User: The target is a TIGR03618 family F420-dependent PPOX class oxidoreductase from Actinomycetes.

Target sequence: MIIVGIAALNQHKAHRDGHESRRHAWTPERNEYMSMREAELEAFLAQTLPTPLGVIATLRRDGSPHAIPVWFRWDSGVVRLWTTDARVWVRNLLRDPRVSFSVQTFDAPYPAVMIRGRATVATADDAATVEEARAIARRYVAPEDVESYVARWSDLRSIVTIVPDRIVSWSAGG

Starting minibinder: MSKILKEVAKFFGLTLSPEDEEFINKKFARLVDPEAAAKLTPEELKHYERALAAPAIQIFLDEKEEKEEKEEEE

The predicted pose of the binder on its target:
Amino acid sequence: MIIVGIAALNQHKAHRDGHESRRHAWTPERNEYMSMREAELEAFLAQTLPTPLGVIATLRRDGSPHAIPVWFRWDSGVVRLWTTDARVWVRNLLRDPRVSFSVQTFDAPYPAVMIRGRATVATADDAATVEEARAIARRYVAPEDVESYVARWSDLRSIVTIVPDRIVSWSAGG
Amino acid sequence: MSKILKEVAKFFGLTLSPEDEEFINKKFARLVDPEAAAKLTPEELKHYERALAAPAIQIFLDEKEEKEEKEEEE
Repeated sequence: MIIVGIAALNQHKAHRDGHESRRHAWTPERNEYMSMREAELEAFLAQTLPTPLGVIATLRRDGSPHAIPVWFRWDSGVVRLWTTDARVWVRNLLRDPRVSFSVQTFDAPYPAVMIRGRATVATADDAATVEEARAIARRYVAPEDVESYVARWSDLRSIVTIVPDRIVSWSAGG
Repeated sequence: MSKILKEVAKFFGLTLSPEDEEFINKKFARLVDPEAAAKLTPEELKHYERALAAPAIQIFLDEKEEKEEKEEEE
């Protein structure tokens, strides 16, 4: 609440004195971005044809960021990635689970989602891991190629799960 | 290197030497199924190539990062 100020606030945002940071509504005369509503966010993260790529940012040993393009699937509030724990970015996550994950698009008007959270890595040679790999691959390759693609890359036995603690999104309101 | 693969690399801010382009292109070519690609419309092919560019670029970036890590250990 409260205070007012928070006060304190202060350094946090000064919403309370009428000087609010307002979202601008999109109109035909103004091409401004707006945050996505929950249903729009879910649809964007689940869309295919075209399927957006993700970028995961991990922390190197010295704390500097390392960013990598990845395939992803949004699954009931978490992000799933398919990989191997031999990748440097996965080793970064095993050391420090903090991540930033973005989903951006190649074409105007460039809707995007930014997720901050923590990642876990599960490596297993079992049917559940293969099925998650298939679920991810299904978003990016033709349906008839999914089984052969996953079989070809069977040494990729790790699933990374990102649990968000903050999501920011925007679109052109269209 | 295909037009779409160059587009994706540029989207991720990569400045690539000719050697880097050759590496990425070889990985990309091994990911593409030519029979599947041949059945696609131009728009579908664009999205297919964009999708497969990610693992090709990821492998390139991972190898570059691993090499830099080894040099720092020396």

All structures and outcomes here are computed predictions, untested by experiment.

Step 1 changes the binder from L to F at position 31, L to H at 61, E to K at 65 and E to M at 69. L31 touches target Y149 and W153, and L61 touches target I68, while E65 and E69 form salt bridges with target R60 and R91. Would these mutations help or hurt the interaction?

Reply: Hurt, and badly, in the prediction. F31 keeps only target W153 and H61 still meets I68, but both salt bridges disappear. Placing lysine beside the target's positive R60 is a plausible cause, though no mutation is isolated. The starting design remains the running best.

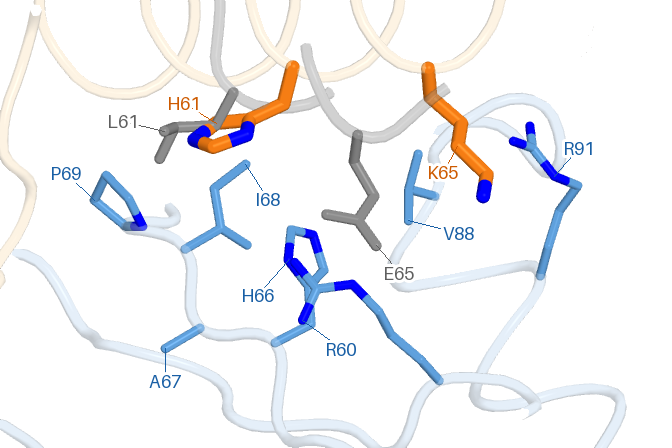
Binder E to K at 65 and L to H at 61 near target R60, I68 and V88, with old side chains gray, new ones orange and target residues blue. These views use one predicted model apiece and draw its polar contacts as dashes; some don't hold up in repeat predictions, and the text doesn't count them.

User: Step 2 makes F to L at position 11 and A to M at 54. F11, in the binder's first helix, rests against target Q104, T105 and F106; A54, in its fourth, meets target L53 and P69. Would this compromise the binder's hold?

Reply: Yes, the predicted hold is far weaker. No reliable bound arrangement emerges, so new contacts are unknown. Methionine may crowd a space suited to alanine, and leucine offers less surface than an aromatic ring.

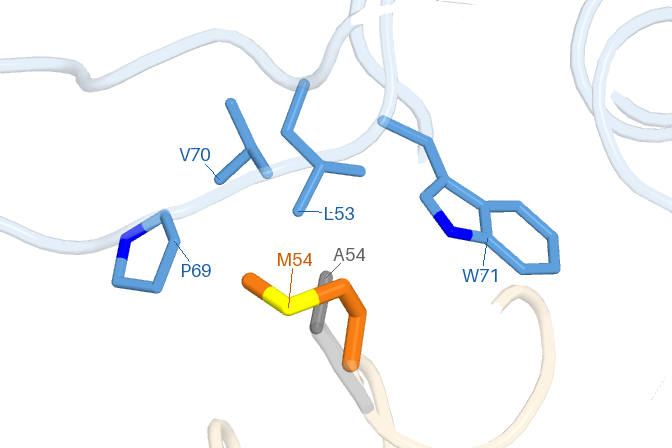
Binder A to M at 54 beside target L53, P69, V70 and W71.

User: Step 3 makes R to I at position 30 and D to S at 62. R30, in the second helix, has a backbone hydrogen bond to target R152. D62, in the fourth, touches target R87 and hydrogen-bonds to the backbone of V88. Is this variant worth pursuing?

Reply: No, it is expected to bind far worse, and its placement is uncertain. Serine may be too short to replace aspartate's hydrogen bond, but the isoleucine could also contribute.

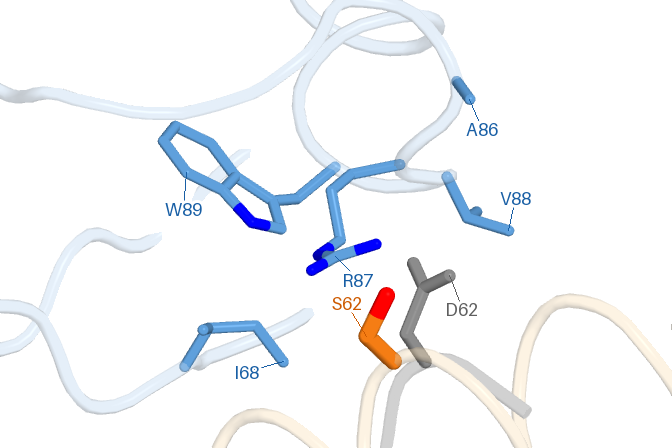
Binder D to S at 62, overlaid on the earlier pose, near target R87 and V88.

User: Step 4 makes H to Y at position 47 and I to G at 59, both in the fourth helix. H47 leans on target P50, and I59 only grazes target R87. True or false: this boosts affinity.

Reply: False; predicted affinity falls sharply, with no dependable pose. Glycine may destabilize the helix that supplies most contacts, or tyrosine may fit poorly against P50.

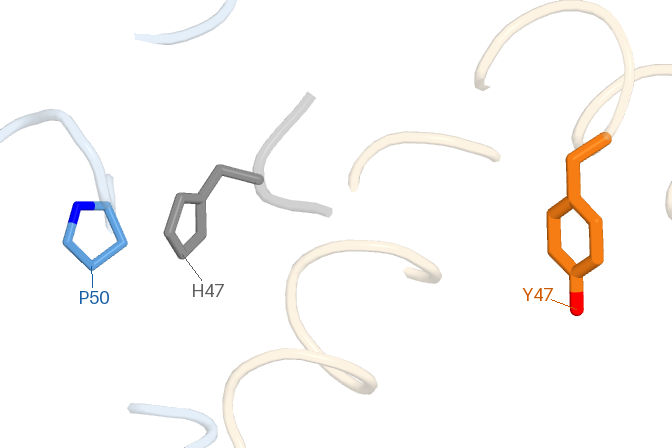
Binder H to Y at 47, overlaid on the earlier pose, beside target P50.

User: Step 5 makes F to Q at position 11, Q to M at 58, E to Q at 65 and E to W at 66. F11 covers target Q104 through F106, and Q58 hydrogen-bonds to target W89 and the P69 backbone. E65 pairs with target R60, while E66 brushes target V88 and R91. Help or hurt?

Reply: Hurt, by a wide computed margin. The binder cannot be placed reliably. Losing an aromatic ring, a hydrogen-bonding amide and a charge pair together could explain that.

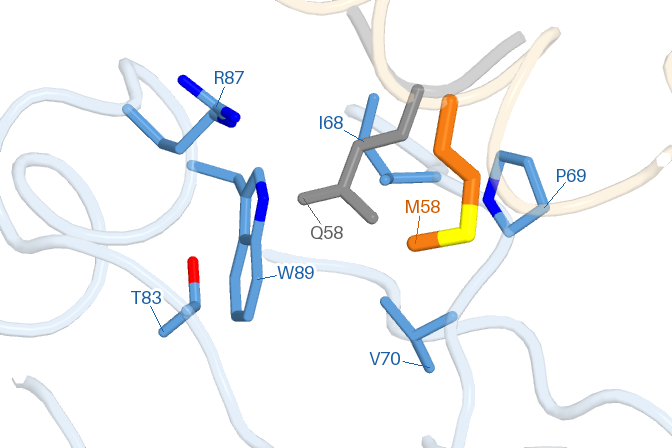
Binder Q to M at 58, overlaid on the earlier pose, near target I68, P69 and W89.

User: Step 6 makes only D to L at position 62, replacing the aspartate against target R87 and V88. Is that likely to loosen the hold?

Reply: Yes, the modelled hold weakens greatly, and no clear pose remains. Leucine's side chain cannot accept a hydrogen bond from the target's V88 backbone or complement R87's charge, which suggests this spot needs more than nonpolar contact.

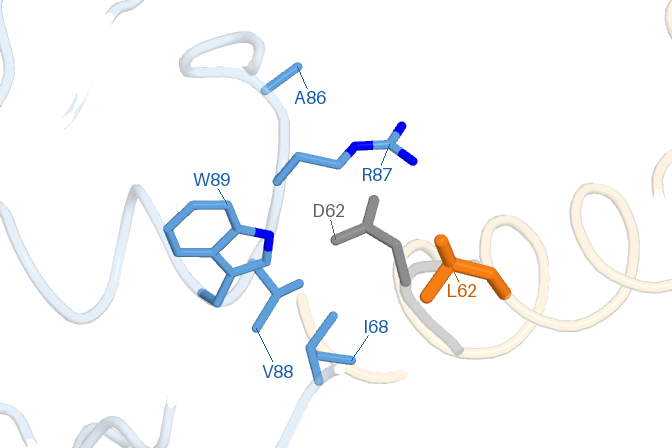
Binder D to L at 62 near target R87, V88 and W89.

User: Step 7 makes L to F at position 52, where the fourth helix lies against target W71. Is it worth pursuing for binding?

Reply: No, predicted binding is much worse. There is no trustworthy geometry to explain why, but a rigid, larger ring may not fit where leucine meets the tryptophan.

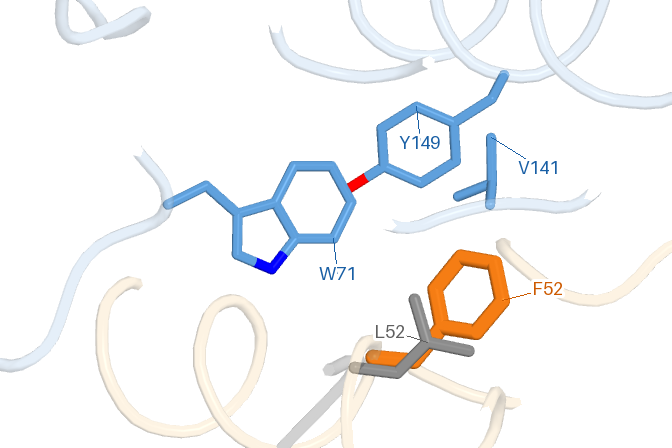
Binder L to F at 52 near target W71, V141 and Y149.

User: Step 8 makes R to K at position 30 and A to T at 36. R30 has its backbone bond to target R152, and A36, in the third helix, scarcely reaches target D145. True or false: affinity rises.

Reply: True, predicted affinity goes up, and both mutations enter the running best. T36 hydrogen-bonds to target D145, while K30 only skims R152. Giving that carboxylate a hydroxyl partner is the likelier benefit, although neither mutation appears alone.

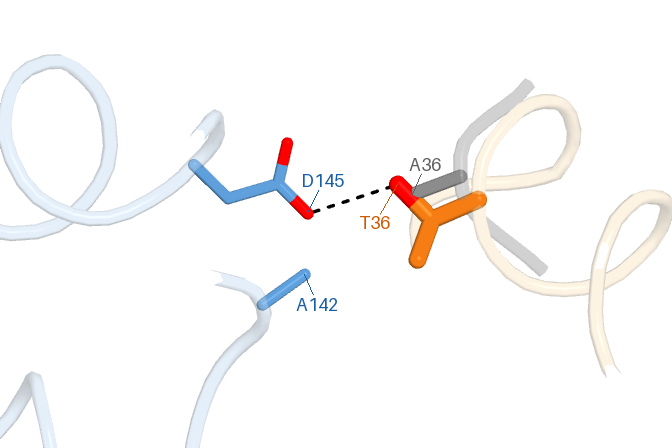
Binder A to T at 36 near target A142 and D145.

User: Step 9 takes this running best and makes D to Y at position 62, which still contacts target R87 and V88. Would that help or hurt?

Reply: Hurt, severely, according to the prediction, and the pose is unresolved. Tyrosine is bulky and uncharged; together with the leucine result, this suggests that a compact carboxylate suits the site.

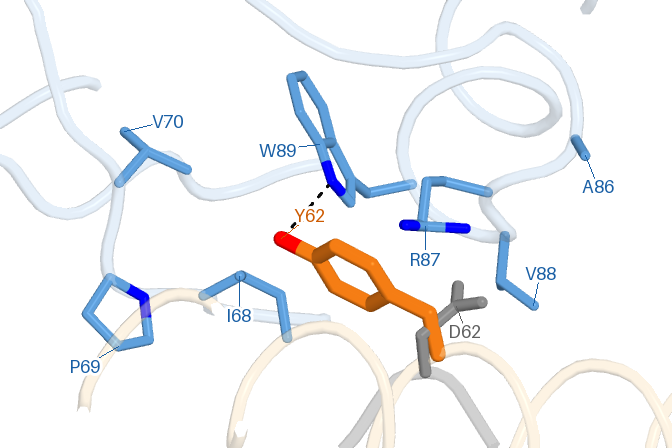
Binder D to Y at 62 near target I68, R87 and V88.

User: Step 10 makes R to A at position 50, Q to R at 58, L to K at 61 and E to V at 65. R50 touches target F106 and pairs with D107. Q58 bonds to target P69 and W89, L61 meets target I68, and E65 pairs with target R60. Would the hold suffer?

Reply: Yes, it is expected to suffer greatly. No convincing complex emerges. The mutations remove two salt-bridge partners and add positive charge near the target's arginines, and either could be costly.

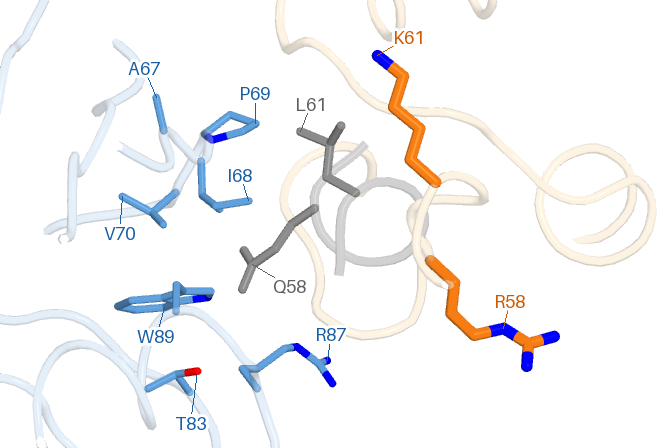
Binder Q to R at 58 and L to K at 61, overlaid on the earlier pose, near target I68, R87 and W89.

User: Step 11 makes Q to A at position 58 and D to E at 62. Q58 hydrogen-bonds to target P69 and W89, and D62 to target V88. Is this pair worth pursuing?

Reply: No, computed binding is far poorer, with no settled placement. Alanine cannot make glutamine's side-chain bonds, and glutamate keeps the charge but may overshoot the V88 backbone. Their effects cannot be separated.

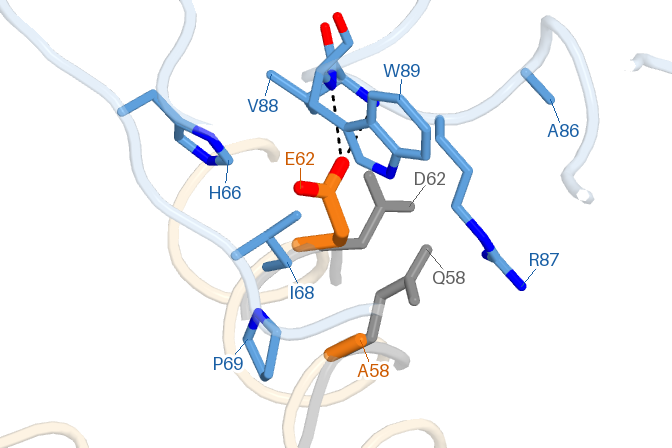
Binder D to E at 62 and Q to A at 58 near target P69, R87, V88 and W89.

User: Step 12 makes F to Q at position 11, E to K at 43, H to Y at 47 and R to A at 50. F11 and R50 both touch target F106, R50 pairs with target D107, H47 meets target P50, and E43 has no lasting contact. True or false: affinity improves.

Reply: False; modelled affinity drops steeply, and the new contacts cannot be read. Stripping two partners from target F106 is one possible reason.

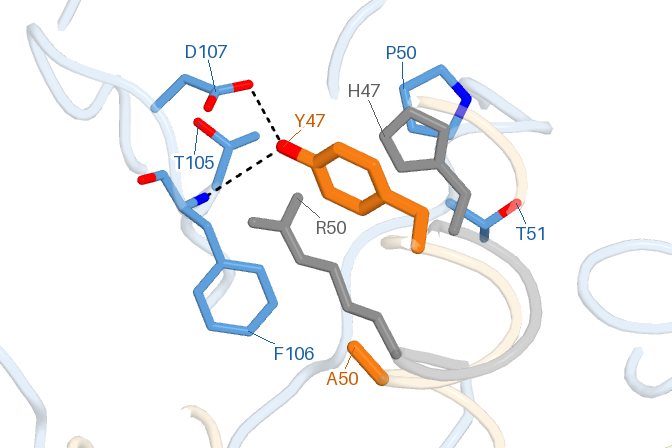
Binder H to Y at 47 and R to A at 50 near target P50, F106 and D107.

User: Step 13 makes E to K at position 66, late in the fourth helix, where glutamate lightly touches target V88 and R91. Would it help or hurt?

Reply: Help, the prediction says, so K66 joins the running best. It hydrogen-bonds to the target's A86 backbone and rests on V88, while binder D62 gains a salt bridge with target R87. These gains apparently outweigh lysine's closeness to that same positive arginine.

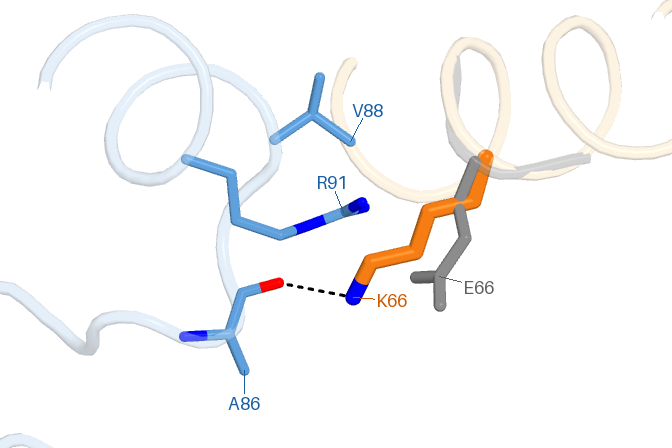
Binder E to K at 66 near target A86, V88 and R91.

User: Step 14 makes F to Y at position 12, Y to L at 48, A to Q at 51 and Q to D at 58. F12 nestles against target L53, V55 and P69, and Y48 grazes target D145. A51 touches target Y140 and has a backbone bond to W71. Q58 now bonds to target P69, R87 and W89. Would this compromise the hold?

Reply: Yes, the predicted loss is large, and the binder's position is unclear. A hydroxyl in a nonpolar patch at 12 or crowding at 51 might be responsible, but the result cannot be pinned on any one mutation.

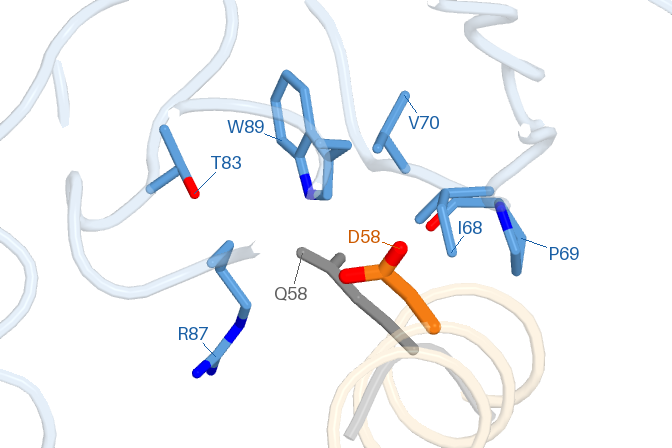
Binder Q to D at 58, overlaid on the earlier pose, near target P69, R87 and W89.

User: Step 15 makes K to D at position 30 and R to W at 50. In the running best, K30 has a backbone bond to target R152, and R50 engages target F106 and D107. Is this one worth pursuing?

Reply: No, it is predicted to bind much more weakly, without a well-defined pose. Tryptophan cannot replace the salt bridge to D107, though reversing the charge at 30 may matter too.

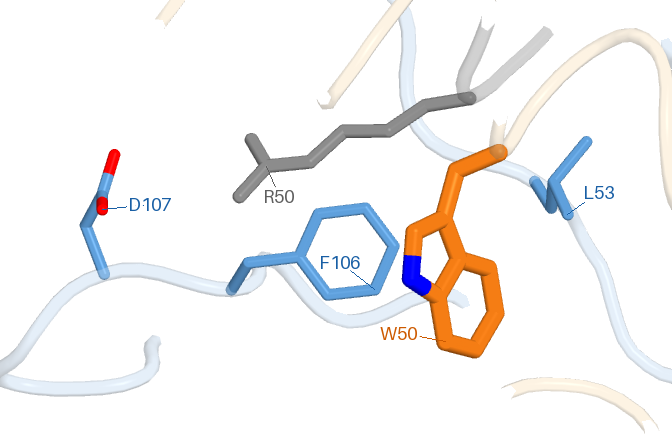
Binder R to W at 50 near target L53, F106 and D107.

User: Step 16 makes I to L at position 24, D to N at 33, Q to D at 58 and E to Q at 74. I24 and E74 lack stable target contacts. D33, in a loop, sits near the like-charged target D145, and Q58 touches target I68 and bonds to P69, R87 and W89. True or false: this boosts affinity.

Reply: True, computed affinity rises, and all four are kept. N33 hydrogen-bonds to target D145, probably relieving repulsion. D58 gives up the P69 bond but keeps I68 and W89 and forms a salt bridge with target R87, which binder D62 loses. L24 and Q74 still have no steady partners, so 33 and 58 are the likelier contributors, though neither is isolated. D58 also appears in step 14, so a poor combination need not rule out each member.

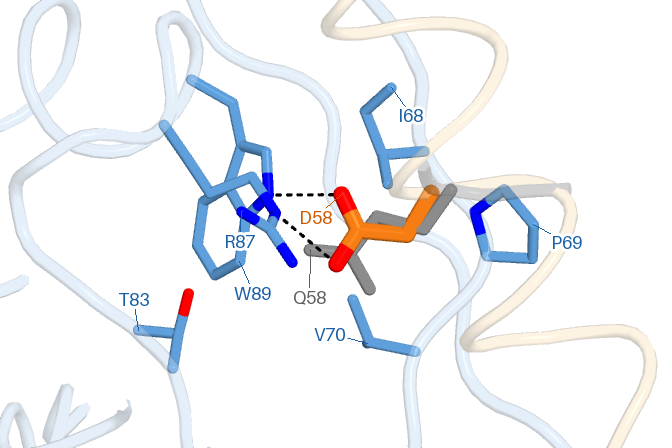
Binder Q to D at 58 near target I68, R87 and W89.

User: Which design is best overall, and what does this target want?

Reply: The step 16 design, which is predicted to bind far better than the start, carries L24, K30, N33, T36, D58, K66 and Q74.

Final sequence: MSKILKEVAKFFGLTLSPEDEEFLNKKFAKLVNPETAAKLTPEELKHYERALAAPAIDIFLDEKEKKEEKEEEQ

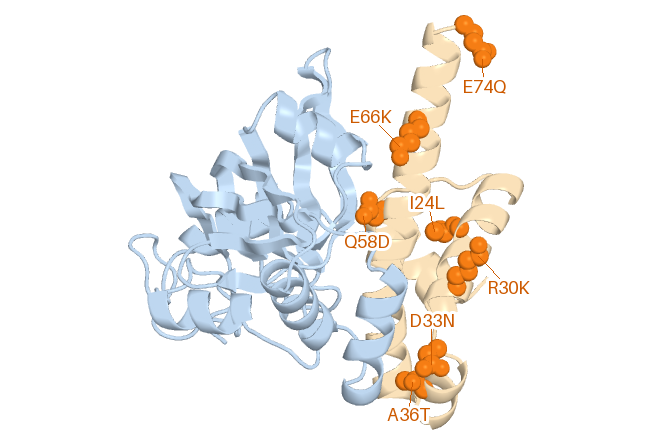
The whole final complex, with the target pale blue, the binder pale orange and side chains that differ from the start as orange spheres.

The predictions favor a closely fitted nonpolar center. Binder V8, F11 and F12 gather around target F106, with F12 also reaching V55 and P69. Along the fourth helix, small A51 and A54 and aliphatic L52, I57 and L61 cover target I68 through W71.

Around that center, they favor matched charges: binder D58, E65 and E69 facing target R87, R60 and R91, and binder R50 facing target D107. The target's backbone at V88 and A86 suits a short acceptor, binder D62, and a long donor, K66. Target D145 suits neutral donors such as binder N33 and T36.

Single mutations give the clearest support for keeping L52 and D62 and choosing K66. Combined mutations suggest, less firmly, avoiding extra bulk at 51 and 54, glycine within the fourth helix, and loss of the ring at 11 or the salt bridges at 50 and 65.